Design review of a minibinder against a Pyrobaculum ring nuclease domain protein

The target was a CRISPR system ring nuclease SSO1393-like domain-containing protein from Pyrobaculum, possibly a single domain of it. The site was an exposed strand edge flanked by helices and loops.

Target sequence: MTYLLAAAGLTILRKMGVDNPAGLVAARLDKYGDRCPQPSQVPELHAAEVLGGRLGARVGLELVATDTPESVAAARLILLCARVSGAAEPLGFYTVKRFAPGDYQGVAEFLRLAVERLRAAGGGYVSITSGFNLQVVYLALAGWLAGAKVIYVDEGGNLFEVPHVEICRLPHELGGAAAEGDQ

Starting binder, 63 residues: MLKKIFKKLLLKQIVKNRKKPFEIEVIDLGVLYIVEGNNSYAVFDSKEEVKEFLEEVKRELKK

In silico complex, binder last:
Amino acid sequence: MTYLLAAAGLTILRKMGVDNPAGLVAARLDKYGDRCPQPSQVPELHAAEVLGGRLGARVGLELVATDTPESVAAARLILLCARVSGAAEPLGFYTVKRFAPGDYQGVAEFLRLAVERLRAAGGGYVSITSGFNLQVVYLALAGWLAGAKVIYVDEGGNLFEVPHVEICRLPHELGGAAAEGDQ
Amino acid sequence: MLKKIFKKLLLKQIVKNRKKPFEIEVIDLGVLYIVEGNNSYAVFDSKEEVKEFLEEVKRELKK
């Protein structure tokens, strides 16, 4: 089963009419499955479904989410709706801190975790179709560092594979010396 | 294979952090279950799978 890593955005909350994402606890949440949008309306599911169609097999989807109540709620619902629709095999998610200006340690940790997940899966794909803009940049970088393929899927279901970029050196703030030592 | 890899990664994360205060949370979504350990989350298909995983966690924490 092919692995797909994507950043969880908040689109699914709007599509499902979720007004209180922090309130998605303890209650019976299984009835949210009846409210799942079509996969084409949810960027994370759309990318997974289109990729699976191109590969001829359902992909395994993992999400990276910001550690905010709304992003965690979105990640949970994306995985639920992946199961309900069959658009992807839901694997799980992990959380990262929100980026702050000048916080290169936060960016380095985001990058390290994404590369770790891709390598643990034995490679696969990274989607830049969804998530927050700055996360998308560093997900593409993680994909190239891990030897994974970077994809974008537009609203019409056209799949673009972003050309591989050979990363020769990372800046010091992102662990440049350690990356050189791995060669 | 991927599901087993990610459950094993979650187990390793839980065991690695056993000396820190943390809680394992099970999120019941009906058609799937999410087990949360620290900041890593894995999907399980049934309550039976969650139970088996939690028993494995108990065994590993006793080592």
């Amino acid at each position: 089963m092919t692995y797909l890593l994507a950043a969880a955005g908040l689109t699914i909350l709007r599509k499902m009419g979720v007004d209180n994402p922090a309130g998605l606890v303890a209650a019976r949440l299984d009835k949210y499955g009846d409210r799942c949008p079509q996969p084409s309306q949810v960027p994370e599911l759309h990318a997974a479904e289109v990729l699976g169609g191109r590969l001829g097999a359902r992909v395994g989807l993992e999400l990276v989410a910001t550690d905010t109540p709304e992003s965690v709620a979105a990640a949970r619902l994306i995985l639920l709706c992946a199961r309900v629709s069959g658009a992807a095999e839901p694997l799980g998610f992990y959380t990262v801190k929100r980026f702050a200006p000048g916080d290169y340690q936060g960016v380095a940790e985001f990058l390290r975790l994404a590369v770790e997940r891709l390598r643990a899966a034995g490679g696969g794909y990274v989607s830049i179709t969804s998530g927050f803009n700055l996360q998308v940049v560093y997900l593409a970088l993680a994909g190239w560092l891990a030897g994974a393929k970077v994809i974008y899927v537009d609203e019409g279901g056209n799949l673009f594979e972003v050309p591989h970029v050979e990363i020769c050196r990372l800046p010091h703030e992102l662990g440049g010396a350690a990356a050189e030592g791995d060669q | 294979m991927l599901k087993k890899i990610f459950k094993k990664l979650l187990l390793k994360q839980i065991v690695k952090n056993r000396k820190k205060p943390f809680e394992i949370e099970v999120i019941d979504l009906g058609v799937l279950y999410i087990v949360e350990g620290n900041n890593s989350y894995a999907v399980f298909d049934s309550k039976e799978e969650v139970k088996e995983f939690l028993e494995e966690v108990k065994r590993e924490l006793k080592k």

Initially, the binder's third strand paired with the target's backbone from Leu91 to Thr95, and its first helix lay against the target's Tyr3, Arg117 and Ala121. All structures and outcomes here were computed, so they are plausible estimates rather than measurements. Every variant was built on the binder that was best so far.

As a result of Tyr41→Phe, predicted affinity decreased, and tyrosine was kept. Both residues, in the third strand, paired with the backbone of target Phe93 and packed against Phe93 and Thr95. The lost hydroxyl evidently mattered, although the contacts did not show why.

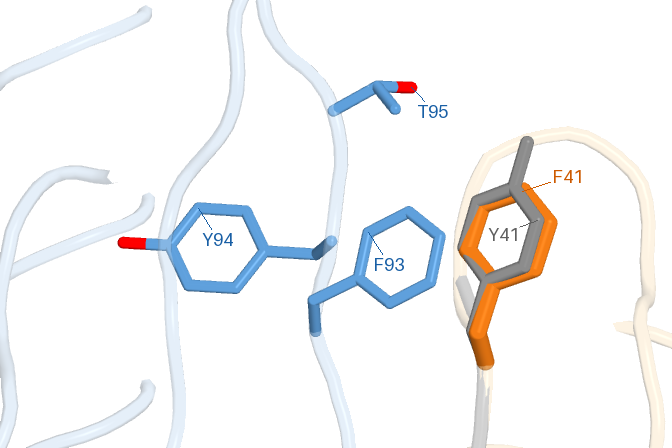
Tyr41→Phe beside target Phe93, Tyr94 and Thr95, with the old side chain gray, the new one orange and target residues blue. Each close-up shows one of several predicted models, with close polar atoms joined by dashes; the text counts only contacts that most of the models share.

With Lys19→Asp and Ala42→Val in place, predicted binding was stronger than for the starting design, and both were carried forward. Loop position 19 had no lasting target contact either way, while position 42 only grazed target Leu91 and Gly92. Valine favors strands and may have steadied the binder's pairing edge, but neither replacement was tested alone.

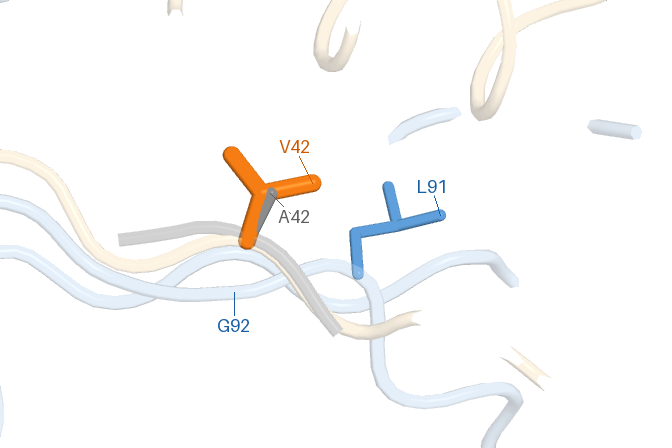
Ala42→Val near target Leu91 and Gly92.

Once Leu2→Tyr was made, the modelled interaction was severely undermined, and leucine stayed. In the first helix, leucine had nestled among target Met1, Tyr3, Leu91 and Ala121. Tyrosine kept those neighbors, reached Thr2 and hydrogen-bonded to the Met1 backbone. The added contacts did not explain the loss; perhaps the larger, polar ring fitted this greasy patch poorly.

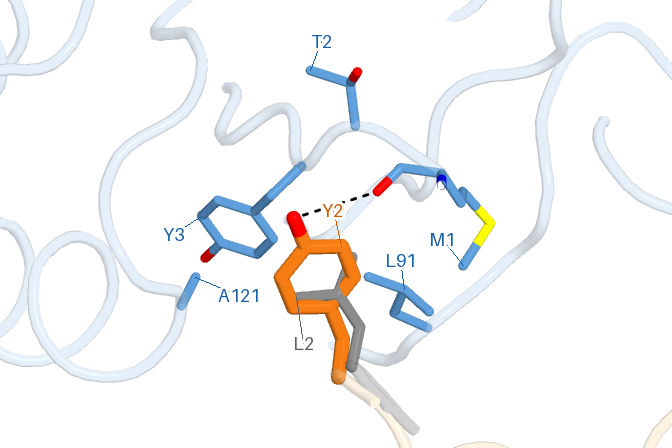
Leu2→Tyr among target Met1, Thr2, Tyr3, Leu91 and Ala121.

Against the best design so far, Tyr41→Val with Val43→Phe was predicted to be far weaker, and was dropped. The original residues had paired with target Phe93 and Leu91, respectively, but the variant could not be placed reliably on the target. Shrinking one side chain while enlarging the other may have spoiled the strand's fit.

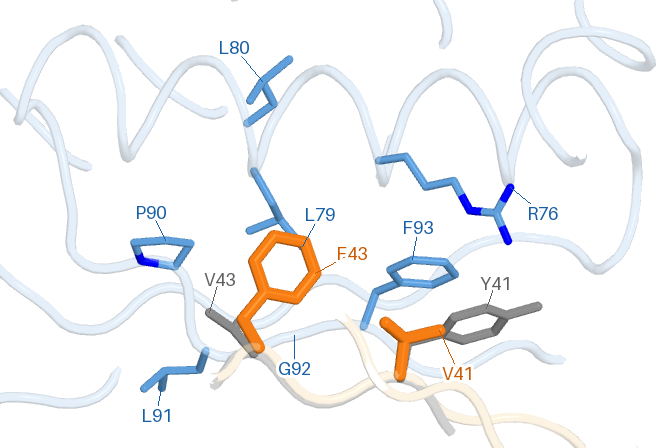
Tyr41→Val and Val43→Phe near target Leu79, Pro90, Leu91 and Phe93.

As a result of Ile27→Leu and Tyr41→Val, expected affinity fell sharply, and neither was kept. Position 27, in the first strand, still touched target Arg76, and position 41 still paired with and packed against Phe93. However, binder Asn39 lost its hydrogen bond to the target's Thr95 backbone, and binder Ser40 its bond to Arg117. The smaller valine may have supported this stretch less well, though Leu27 could share the blame.

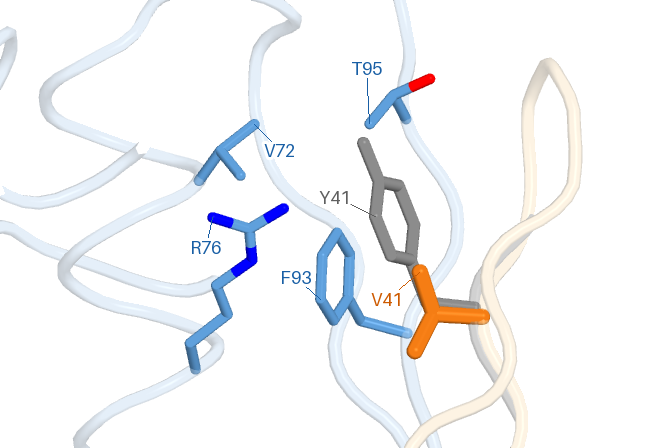
Tyr41→Val near target Val72, Arg76, Phe93 and Thr95.

With Leu9→Trp and Leu32→Trp in place, predicted binding was much weaker, and both were discarded. Helical position 9 went from brushing target Arg117 to resting on it. In the second strand, however, Trp32 lost leucine's contacts with target Leu80 and Arg83, and binder Val31 lost its backbone hydrogen bond to Arg83. Either bulky ring might have disturbed the fit.

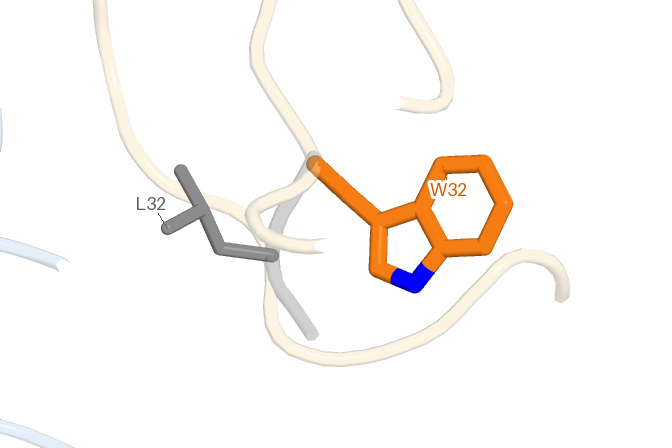
Leu32→Trp, with the old binder laid onto the new pose and no target residue close enough to draw.

Once Lys3→Leu and Glu25→Met were made, the computed interaction was greatly weakened, so neither was retained. Leucine touched target Leu91 but gave up the helical lysine's salt bridge with Glu89. Position 25, in the first strand, lost a faint contact with target Arg76. The missing salt bridge was a plausible cause, though it was not isolated.

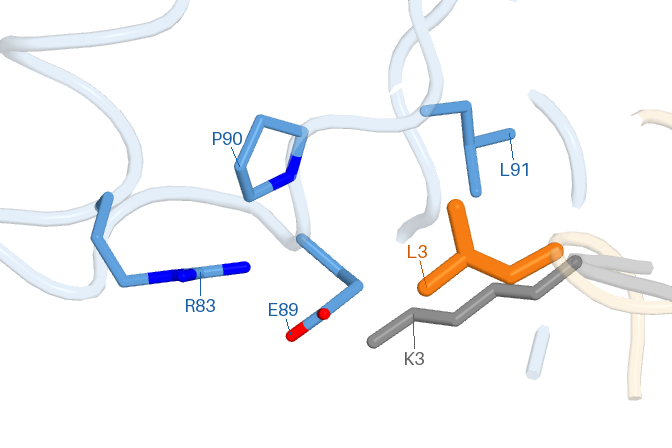
Lys3→Leu near target Arg83, Glu89, Pro90 and Leu91.

Compared with the best design so far, Val43→Asn was predicted to be far weaker, and valine remained. Asparagine preserved the pairing with target Leu91 and the packing on Pro90 and Leu91. Elsewhere, binder Leu29 and Leu32 came away from target Leu80, and Leu32 from Arg83 too. Asparagine's low preference for strands may have unsettled the sheet.

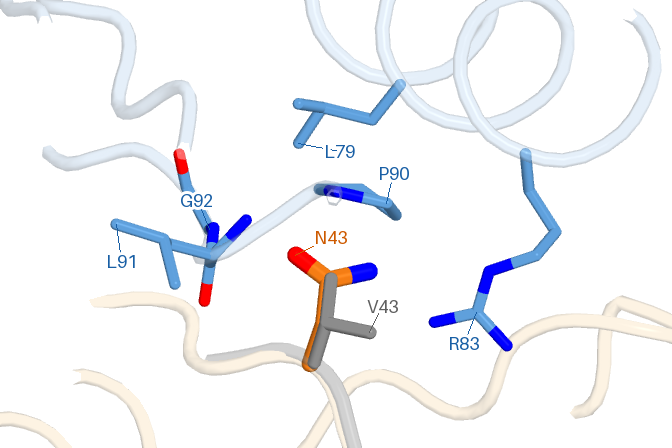
Val43→Asn near target Leu79, Arg83, Pro90 and Leu91.

As a result of Leu2→Met and Tyr41→Phe, modelled affinity decreased, and the pair was set aside. Methionine kept leucine's contacts except that with target Ala121, while Phe41 engaged target Phe93 as tyrosine had. Since Phe41 had already fared worse alone, methionine's own effect was unclear.

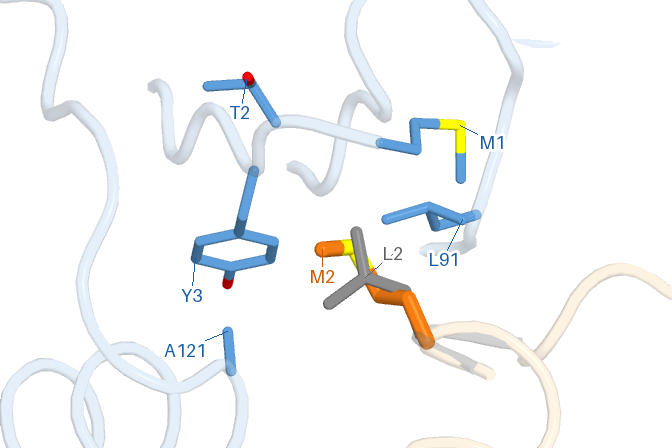
Leu2→Met among target Met1, Tyr3, Leu91 and Ala121.

With Ser40→Arg in place, predicted binding was about the same, and serine was kept. This third-strand residue exchanged a hydrogen bond to target Arg117 for a positive charge close to it. That would ordinarily be unfavorable, and the contacts did not explain why it was tolerated.

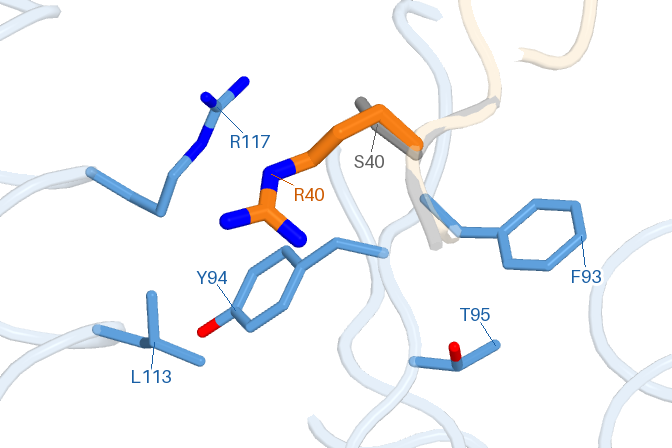
Ser40→Arg near target Tyr94, Thr95, Leu113 and Arg117.

Once Asn39→Ile was made, the predicted interaction was greatly strengthened, and this became the best design so far. At the start of the third strand, isoleucine gave up asparagine's side-chain hydrogen bond to target Thr95 but kept the backbone bonds and packed against Val72, Phe93 and Thr95. Covering this nonpolar patch with a strand-favoring residue probably drove the gain. The binder also shifted, bringing its Asp28 against target Arg28 and its Lys3 against Leu91.

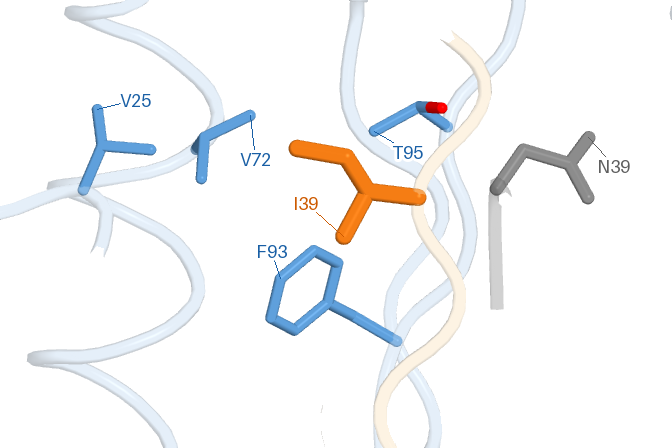
Asn39→Ile near target Val25, Val72, Phe93 and Thr95.

Against the best design so far, Phe6→Lys was computed to be far weaker, and was rejected. The helical phenylalanine had lain against target Tyr3, Glu62, Leu91 and Arg117. Lysine formed a salt bridge with Glu62, but put a like charge beside Arg117, and the binder moved. The new ion pair apparently could not make up for the aromatic ring.

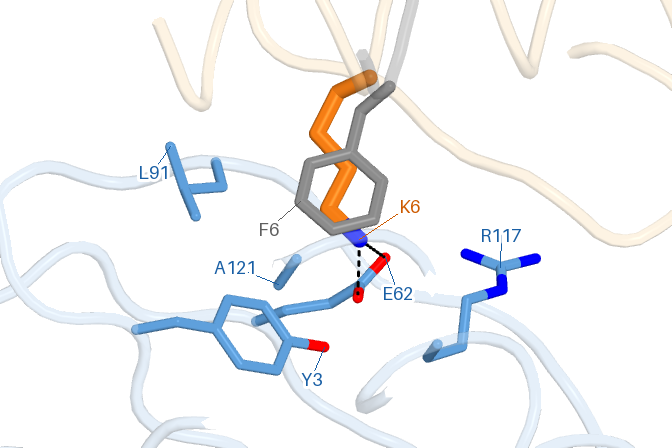
Phe6→Lys among target Tyr3, Glu62, Leu91 and Arg117.

As a result of Glu36→Asp and Val43→Pro, expected affinity dropped steeply, and neither went forward. Loop position 36 lost only a glancing contact with target Lys97. Proline still touched target Pro90 and Leu91 but, lacking an amide hydrogen, no longer paired with the Leu91 backbone. Binder Ile39 also lost its packing on target Thr95. Broken strand pairing was the likelier cause.

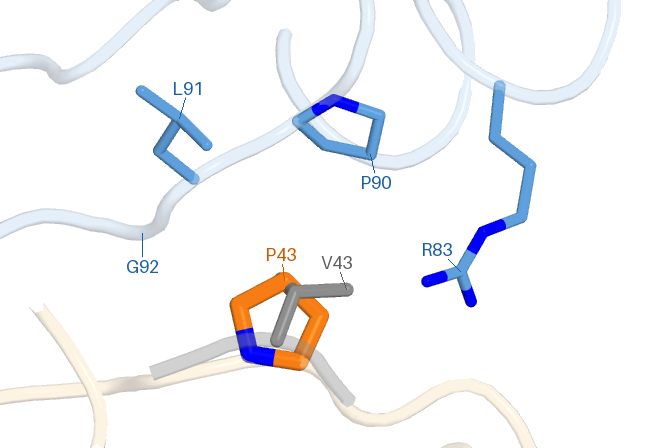
Val43→Pro near target Arg83, Pro90, Leu91 and Gly92.

With Glu23→Lys and Leu32→Asn in place, predicted binding was stronger, and both joined the best design so far. Position 23, in the first strand, had no steady target contact in either form. Leu32 by then only skimmed target Val25 and Phe93, and asparagine made no lasting contact. The contacts explained neither the gain nor which replacement produced it.

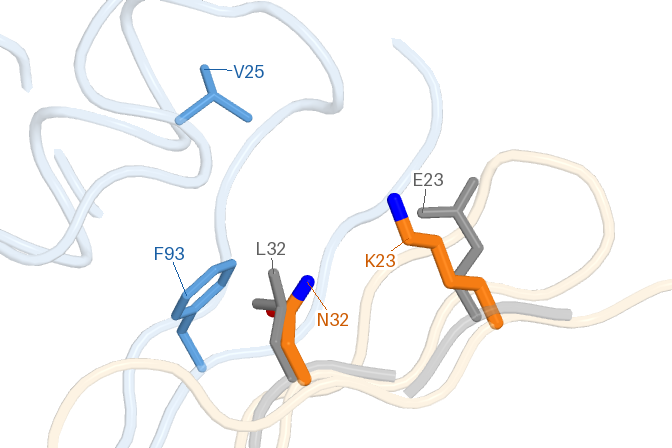
Leu32→Asn and Glu23→Lys, shown with target Val25 and Phe93.

Once Ile39→Asn was made, the modelled interaction was badly undermined, and isoleucine stayed. Asparagine regained its hydrogen bond to the target's Thr95 backbone but lost the packing on Val72, Phe93 and Thr95. This reversal supported the inference that nonpolar coverage was worth more here than the polar bond.

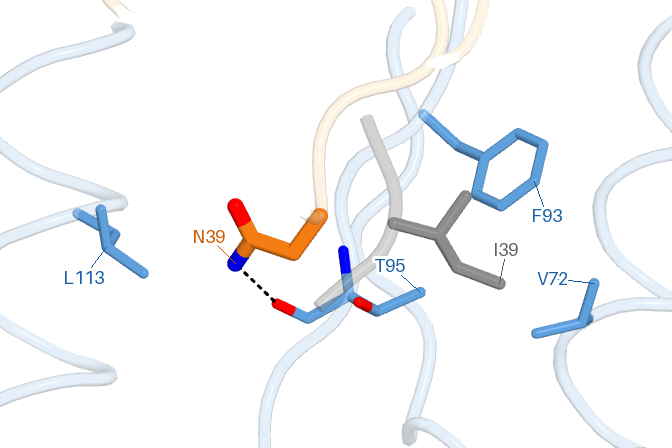
Ile39→Asn near target Val72, Phe93, Thr95 and Leu113.

Compared with the best design so far, Asp28→Trp with Val43→Gln was predicted to be about equivalent, and was not adopted. The loop aspartate had formed a salt bridge with target Arg76 and hydrogen bonds to the Leu29 and Asp30 backbone, despite Asp30's like charge. Tryptophan instead lay against target Leu29, Leu79, Leu80 and Arg83. Glutamine preserved valine's contacts, so either position 43 tolerated this polar residue or tryptophan offset its cost.

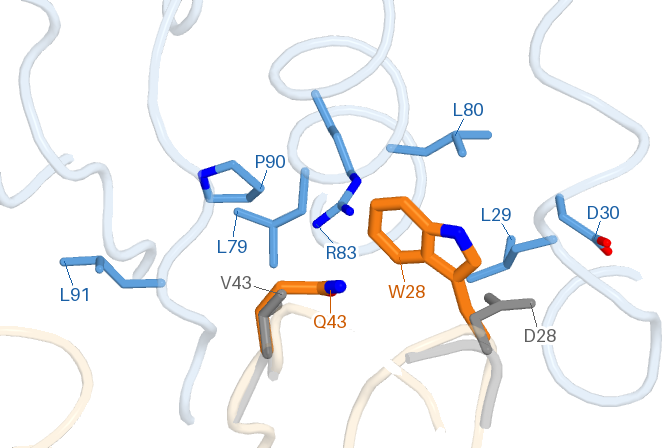
Asp28→Trp and Val43→Gln near target Leu29, Leu79, Leu80, Arg83, Pro90 and Leu91.

As a result of Asp28→His, predicted affinity held, and aspartate was retained. Histidine simply rested against target Asp30, while the backbone of binder Phe44 gained a hydrogen bond to Arg83. That bond and relief of charge repulsion may have balanced the lost salt bridge and hydrogen bonds.

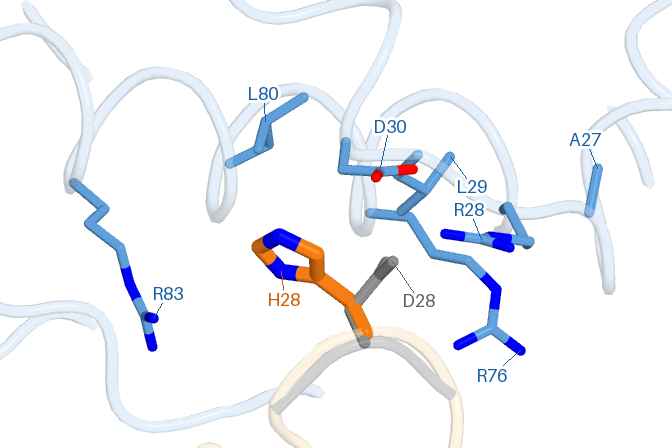
Asp28→His near target Arg28, Leu29, Asp30 and Arg76.

The best design overall carried Lys19→Asp, Glu23→Lys, Leu32→Asn, Asn39→Ile and Ala42→Val. It was predicted to bind far better than the starting design, with a confidently modelled interface.

Final sequence: MLKKIFKKLLLKQIVKNRDKPFKIEVIDLGVNYIVEGNISYVVFDSKEEVKEFLEEVKRELKK

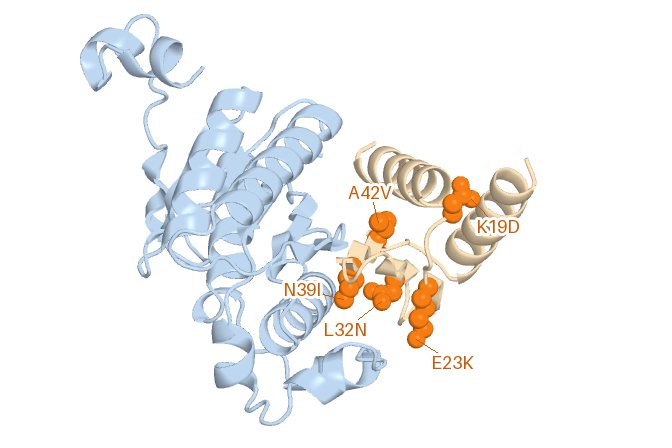
The whole final complex, with the target pale blue, the binder pale orange and side chains that differ from the start as orange spheres.

Overall, the predictions favored unbroken backbone pairing of binder positions 39, 41 and 43 with target Thr95, Phe93 and Leu91. The clearest preference was for hydrophobic isoleucine at 39, covering target Val72 and Phe93. Tyrosine was preferred at 41, against target Leu79 and Phe93, and strand-favoring valine at 43, with glutamine a possible alternative. In the binder's helix, the predictions favored compact Leu2 and aromatic Phe6 against target Tyr3 and Leu91, and probably a positive Lys3 facing Glu89. Binder positions 28 and 40 appeared more permissive.

The predictions argued against asparagine at binder positions 39 and 43, tyrosine at 2, lysine at 6 and phenylalanine at 41. On evidence from paired replacements only, they also disfavored valine at 41, proline or phenylalanine at 43, and tryptophans at 9 and 32 together. They favored keeping nonpolar packing along the paired strand and the helix over trading it for a hydrogen bond or salt bridge.